# Nanobody mutations against a helix-turn-helix domain protein

The target was a helix-turn-helix domain protein.

Target sequence: MKYNEILRKERKKRNIKVKDLAEVLNVKEDTYYKYEQGKNEPDLDTMIKLADYYNVSMDYISGRYEDKRNKDT

Starting nanobody, numbered sequentially along the chain: QVQLVESGGGLVQAGGSLRLSCAASGFTVSSTNMHWYRQAPGKEREWVAAIMKSGSPTHYADSVKGRFTISRDNAKNTVYLQMNSLKPEDTAVYYCNVNRRALLGAPEIYWGQGTQVTVSA

Backbone model:
Amino acid sequence: MKYNEILRKERKKRNIKVKDLAEVLNVKEDTYYKYEQGKNEPDLDTMIKLADYYNVSMDYISGRYEDKRNKDT
Amino acid sequence: QVQLVESGGGLVQAGGSLRLSCAASGFTVSSTNMHWYRQAPGKEREWVAAIMKSGSPTHYADSVKGRFTISRDNAKNTVYLQMNSLKPEDTAVYYCNVNRRALLGAPEIYWGQGTQVTVSA
Repeated sequence: MKYNEILRKERKKRNIKVKDLAEVLNVKEDTYYKYEQGKNEPDLDTMIKLADYYNVSMDYISGRYEDKRNKDT
Repeated sequence: QVQLVESGGGLVQAGGSLRLSCAASGFTVSSTNMHWYRQAPGKEREWVAAIMKSGSPTHYADSVKGRFTISRDNAKNTVYLQMNSLKPEDTAVYYCNVNRRALLGAPEIYWGQGTQVTVSA
């Protein structure tokens, strides 16, 4: 799973509005939507903020490791 | 074993104040992020506020910003939500939430049973 899909999954799972999350990150809503679309990559500082906010590892949020519990084949 | 127990809800007049408490057990509130959510009748549960473990930054949904304050008391292992200038649209069941990092992948999500807040016109 790529970083943009993980960002979308984690936001939707927690039912957080893009407006509120963008404010947490100090970015505009359009900028955040582009992160979820895979059009733009968040910089390191923004990815750290996301990992901290969601309480996940950088390896998980960046897509470096696939979520093993979601690979059921 | 993780438990979250909310309290402090009740009936209050518009413009009034309430302080909600979330007593945590099975983990230390200072070691993780803590969140408040709310759910009004017939609506989806919505995020309200967060207090972060590192340096204790706080974040708020736009609808409550300037009126609500999240805080914690590490000695009591308790998180609070101070709600001021309450409006009828704040009427909801309020839930405390913790997302614990799992060994693999996505975090484990825990909720309390909730406390009812009713704001009369």

All structures and effects described here were computed, by predicting each complex and scoring its interface, rather than measured.

## Mutant 1: N99A

N99A, in CDR3, was predicted to boost binding and became the running best. The nanobody's Asn99 had hydrogen-bonded to target Asn55 through its backbone, and Ala99 kept that bond. The contacts did not explain the gain, but a small methyl group may have fitted more easily than a polar amide.

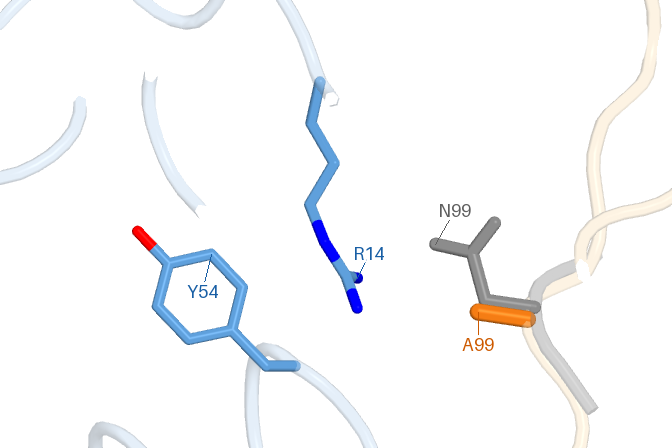
N99A near target Arg14 and Tyr54, with the old side chain in gray, the new one in orange and target residues in blue. Dashes in these pictures mark polar contacts in a single prediction; a bond that most other predictions lack is treated as absent in the text.

## Mutant 2: H59Y + P107A

With H59Y in CDR2 and P107A in CDR3, predicted affinity increased greatly, and both mutations were carried forward. Tyr59 rested against target Val24, as histidine had. Pro107 had touched target Val56, whereas Ala107 formed a backbone hydrogen bond to target Lys13.

Elsewhere in CDR3, Arg101 gained a hydrogen bond to the backbone of target Asn55 and contact with target Ser57, while Gly105 bonded to that serine backbone to backbone. Removing proline's rigid ring may have let the loop settle, although this mutant alone could not apportion the credit.

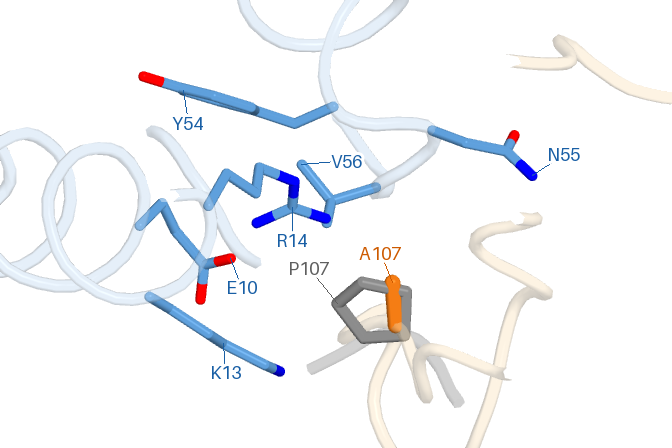
P107A with target Glu10, Lys13, Arg14, Tyr54, Asn55 and Val56.

## Mutant 3: I109N

I109N, in CDR3, left predicted affinity about the same and was not kept. Ile109 had lain against target Lys13 and Arg14, whose long side chains offer nonpolar surface beneath their charged tips. The polar asparagine only grazed them, and framework Glu46 lost its salt bridge to target Lys17. Why these losses cost so little was unclear.

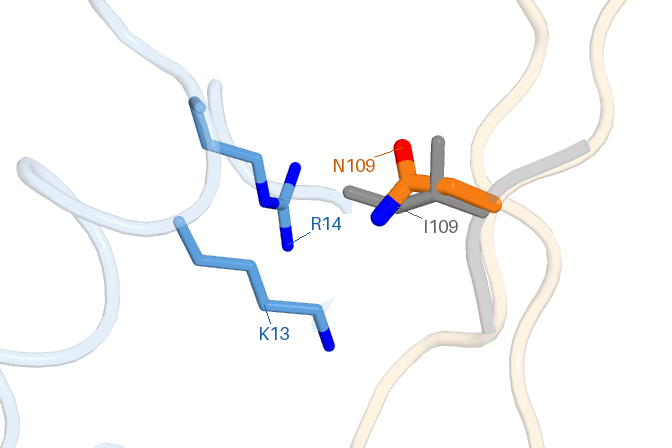
I109N beside target Lys13 and Arg14.

## Mutant 4: R101K

R101K, in CDR3, was comparable to the running best by the score and did not replace it. Arg101 had lain along target Asn55, Val56 and Ser57, hydrogen-bonding to the backbone of the first two. Lysine touched only those two and made neither bond. A long, positive side chain apparently sufficed without arginine's exact bonding pattern.

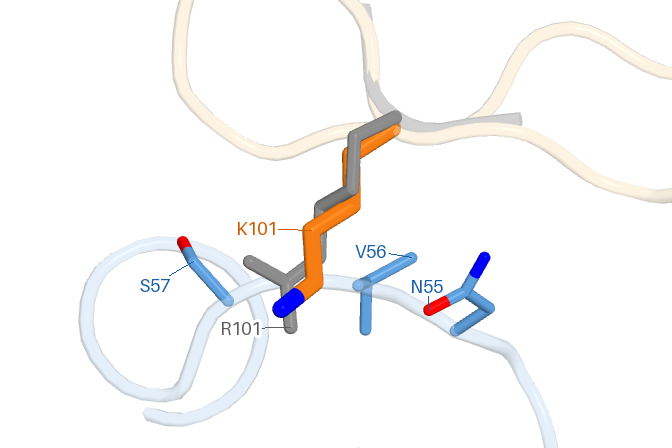
R101K with target Asn55, Val56 and Ser57.

## Mutant 5: Y59R + R101L

Y59R + R101L was expected to reduce affinity sharply, and the pair was dropped. In CDR2, Arg59 kept tyrosine's contact with target Val24 and added a hydrogen bond to its backbone. In CDR3, Leu101 retained only the contact with target Val56, giving up both of arginine's hydrogen bonds.

Since lysine had lost those bonds harmlessly, leucine's shorter reach or lack of charge was a more plausible cause. Arg59 could also have been responsible.

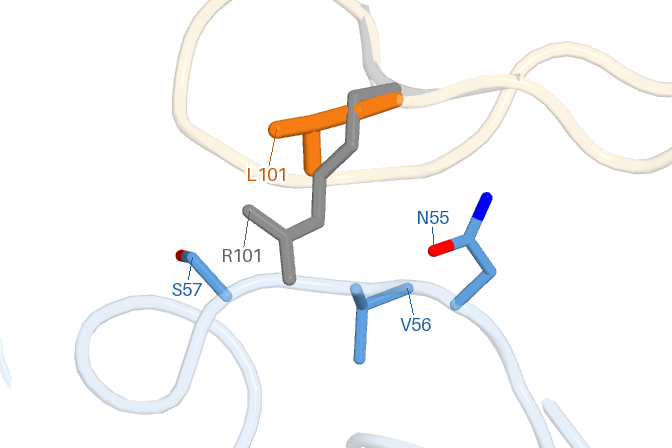
R101L with target Asn55, Val56 and Ser57.

## Mutant 6: L104S

L104S, in CDR3, made little difference to predicted binding and was set aside. Leu104 had leaned on Arg69, near the target's C-terminus, while the small, polar serine merely brushed target Tyr60, Tyr65 and Lys71. The nanobody's Arg101 also lost its bond to the backbone of target Asn55. Leucine's contact appeared dispensable.

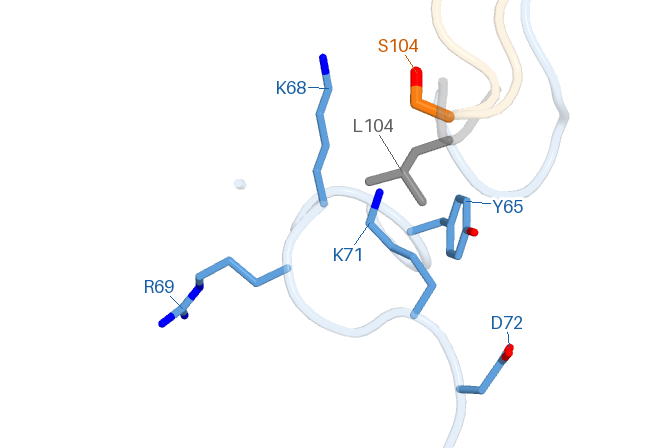
L104S with target Tyr65, Lys68, Arg69, Lys71 and Asp72.

## Mutant 7: L104V

Predicted affinity was essentially unchanged by L104V, so leucine stayed. The shorter valine lost target Arg69 and found no lasting partner. In CDR3, Arg101, Gly105 and Ala107 lost hydrogen bonds to target Asn55, Ser57 and Lys13, respectively. Framework Trp47 gained a backbone-to-backbone bond with target Asn15, which may have partly compensated.

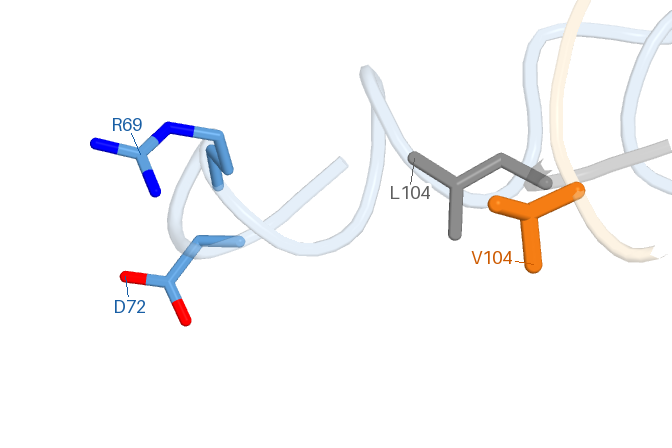
L104V with target Arg69 and Asp72.

## Mutant 8: T32W

T32W, in CDR1, was predicted to diminish binding severely and was rejected. Thr32 had hydrogen-bonded to target Asn55, but tryptophan made no consistent contact with the target. The nanobody's Arg101 also lost its hold on that asparagine. In CDR2, Met52 left target Asp52, while Tyr59 picked up target Tyr53. Such scattered changes suggested that the large indole ring had shifted the fit of the two proteins.

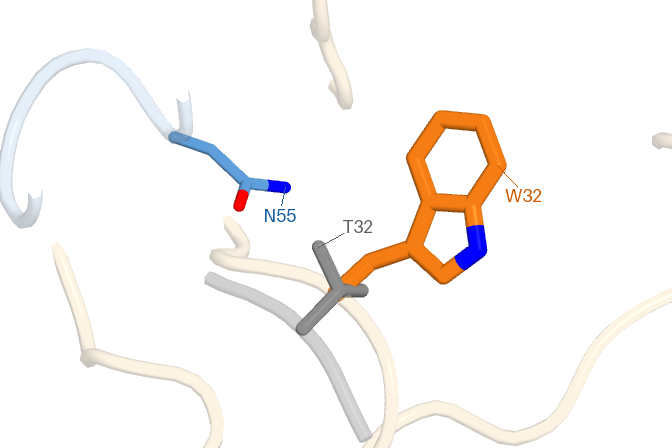
T32W near target Asn55.

## Mutant 9: A107D

A107D, in CDR3, was far inferior by the score and was discarded. Alanine's backbone bond to target Lys13 disappeared, and aspartate scarcely reached that lysine despite their opposite charges. The nanobody's Arg101 lost both bonds to the target backbone, and its Met52 and Tyr59 changed contacts as they had with T32W. A carboxylate is costly to shield from water, and here it may have displaced the loop without earning a salt bridge.

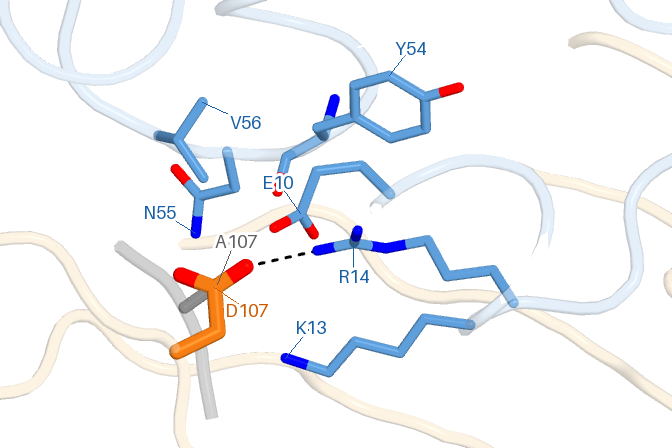
A107D with target Glu10, Lys13, Arg14, Tyr54, Asn55 and Val56.

## Mutant 10: A99K

Predicted affinity fell steeply with A99K, and alanine was retained. Ala99 had held target Asn55 through a backbone hydrogen bond, but the lysine mutant could not be placed reliably on the target, so its contacts were unknown. A long, positive side chain may have been hard to accommodate near target Arg14 and Tyr54.

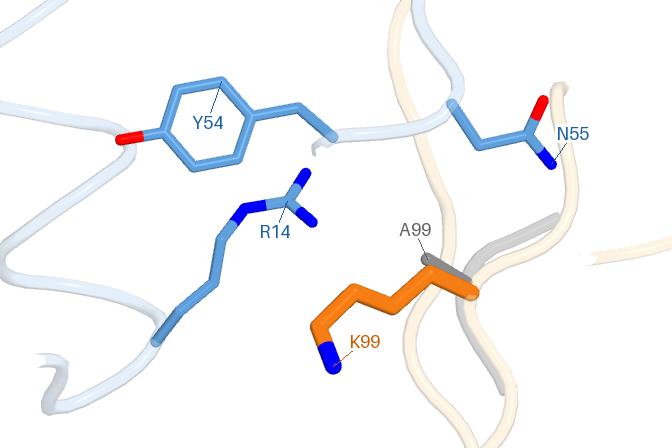
A99K with target Arg14, Tyr54 and Asn55.

## Mutant 11: L104I

L104I was expected to leave affinity roughly as it was and was not adopted. Isoleucine gave up leucine's contact with target Arg69 without a stable replacement. The nanobody's Arg101 lost both hydrogen bonds and its contact with target Val56, while framework Trp47 again gained the backbone bond to target Asn15. Three tolerated substitutions suggested that this CDR3 side chain contributed little.

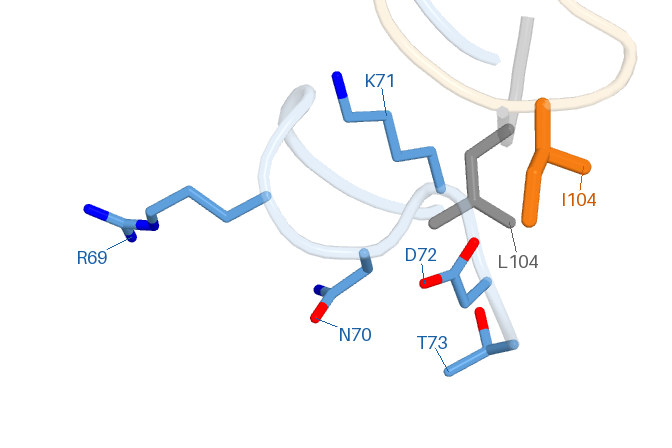
L104I with target Arg69, Asn70, Lys71, Asp72 and Thr73.

## Mutant 12: I109L

I109L, in CDR3, was expected to enhance affinity and joined the running best. Leucine covered target Lys13 and Arg14, as isoleucine had, and framework Trp47 gained the backbone bond to target Asn15. That bond had also appeared in neutral mutants, so it was unlikely to be the whole explanation. Leucine, which branches farther from the backbone, may have fitted the two target side chains better.

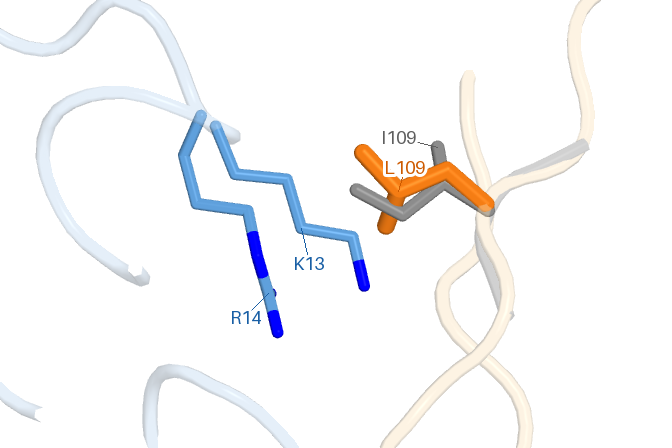
I109L beside target Lys13 and Arg14.

## Mutant 13: L104S

On the Leu109 background, L104S scored about level with the running best and was not kept. Leu104 now only skimmed target Ser57, Tyr60 and Tyr65, and serine skimmed just the two tyrosines. The nanobody's Arg101 no longer nestled against target Asn55. With so little contact at position 104, there was probably little to lose.

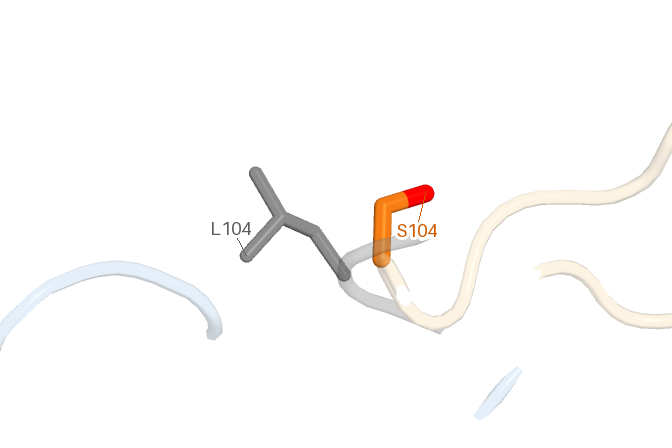
L104S, with no target residue near enough to be drawn.

## Mutant 14: A107Y

A107Y was predicted to diminish binding greatly and was rejected. Tyrosine traded alanine's backbone bond to target Lys13 for contact with target Val56, much as the original proline had been placed. The nanobody's Trp47 lost its bond to target Asn15, its Met52 left target Asp52, and its Arg101 no longer lay against target Asn55.

New contacts, from nanobody Glu44 to target Asn15 and nanobody Tyr59 to target Tyr53, did not compensate. Proline, aspartate and tyrosine all lacked the bond to target Lys13, suggesting that this CDR3 site needed a small residue with an unconstrained backbone.

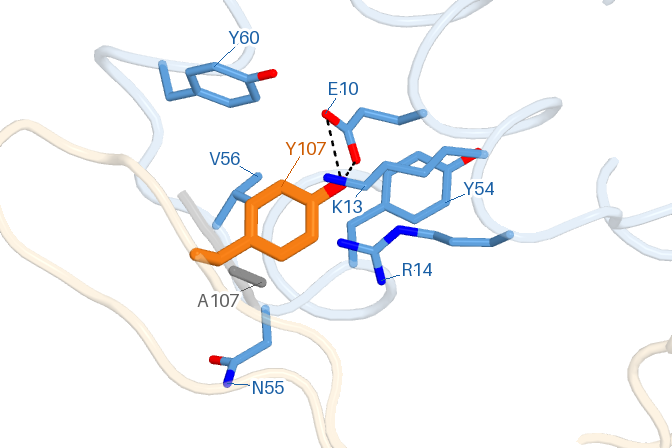
A107Y with target Glu10, Lys13, Arg14, Tyr54, Asn55, Val56 and Tyr60.

## Mutant 15: A99V + A106I

Predicted affinity decreased with A99V + A106I, both in CDR3, and neither was carried forward. Val99 kept the backbone bond to target Asn55 and added close contact with it, while Ile106 sat against target Tyr60, as alanine had. The nanobody's Arg101 gained a bond to target Asn55, and its Tyr59 reached target Tyr53.

However, the nanobody's Trp47, Met52 and Leu109 lost interactions with target Asn15, Asp52 and Lys13, respectively. Extra bulk at either mutated position may have loosened the surrounding interface.

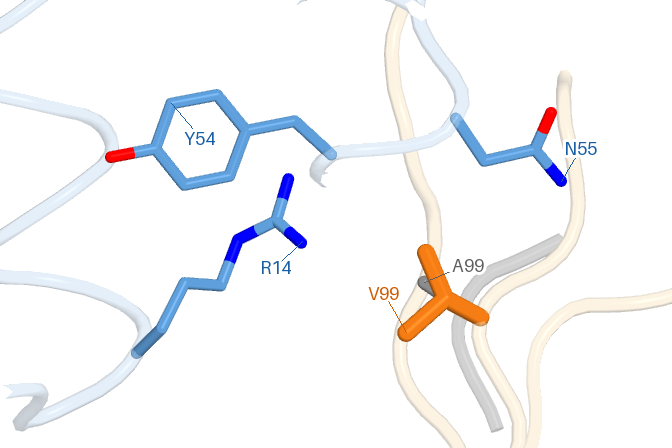
A99V with target Arg14, Tyr54 and Asn55.

## Mutant 16: Y59D + A106D

Y59D in CDR2, combined with A106D in CDR3, was inferior by the score and was dropped. The aspartates still touched target Val24 and Tyr60, respectively, but placed charges against largely nonpolar side chains. Framework Trp47 lost its backbone bond to target Asn15 and both its packing and hydrogen bond with target Tyr53.

The nanobody's Glu44 and Ala50 picked up those two target residues, apparently as poor substitutes. Either aspartate could have caused the decline.

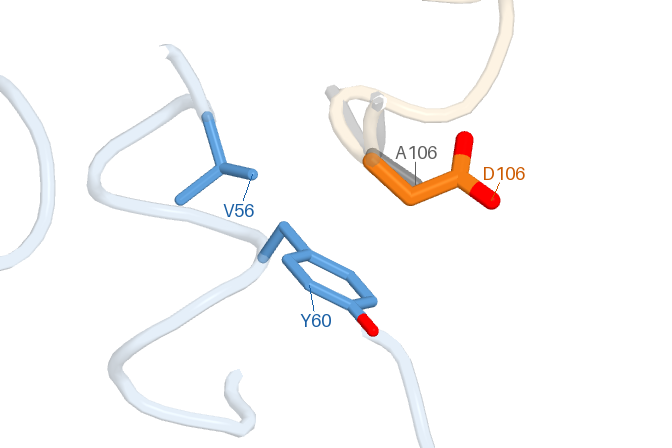
A106D with target Val56 and Tyr60.

## Mutant 17: Y59H

Y59H, which restored the original CDR2 residue, had little predicted effect on binding, and tyrosine was kept. Both rings rested on target Val24. This reversion suggested that P107A had supplied most of the gain from H59Y + P107A, although the test was made with Leu109 present.

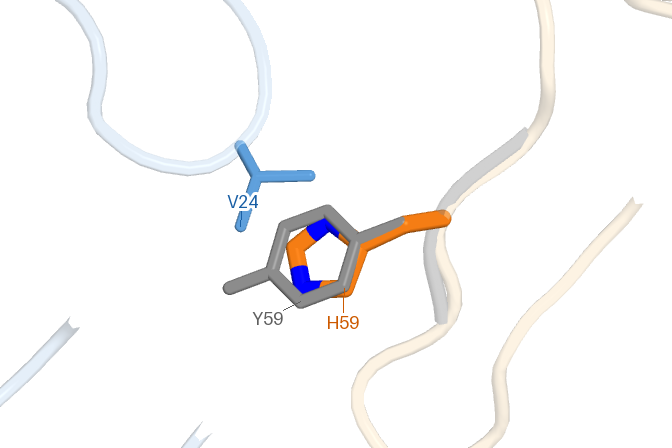
Y59H beside target Val24.

## The overall best design

The best design was mutant 12, carrying H59Y + N99A + P107A + I109L. It was far superior to the starting nanobody by the score, and its interface was predicted with confidence.

Final sequence: QVQLVESGGGLVQAGGSLRLSCAASGFTVSSTNMHWYRQAPGKEREWVAAIMKSGSPTYYADSVKGRFTISRDNAKNTVYLQMNSLKPEDTAVYYCNVARRALLGAAELYWGQGTQVTVSA

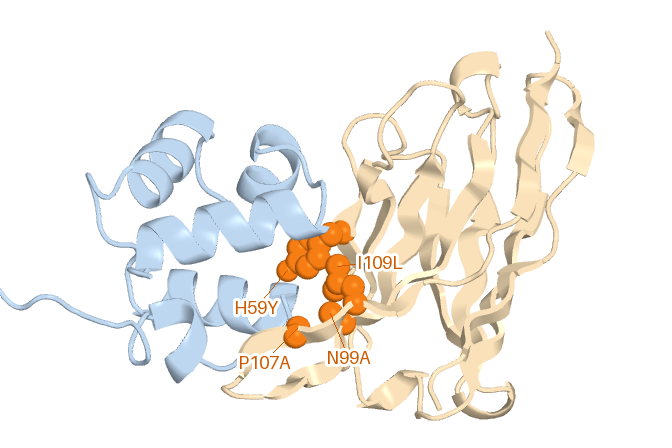
The final complex, with the target in pale blue, the nanobody in pale orange and the side chains that differ from the start as orange spheres.

## What the predictions favored for this target

The predictions favored a CDR3 that lay close against the target's Asn55–Ser57 loop and the helix bearing its Lys13 and Arg14. Alanine was preferred at nanobody positions 99 and 107, where the backbone made the hydrogen bonds, and leucine at 109. Position 101 accepted a long, positive arginine or lysine, position 59 accepted tyrosine or histidine, and position 104 tolerated every substitution tried.

The rest of the modelled interface rested on residues that were never mutated. The nanobody's Asn33, His35, Trp47 and Met52 gathered around target Tyr53, while its Tyr37, Arg45 and Trp47 hydrogen-bonded along target Arg14 and Asn15. Framework Asp62 and Lys65 formed salt bridges with target Lys19 and Glu23.

The predictions argued against tryptophan at nanobody position 32, lysine at 99, and aspartate, tyrosine or probably proline at 107. Arginine or aspartate at 59, valine at 99, leucine at 101, and isoleucine or aspartate at 106 were disfavored only in pairs, so their individual effects remained uncertain. Overall, the favored designs kept side chains small where the nanobody's backbone met the target.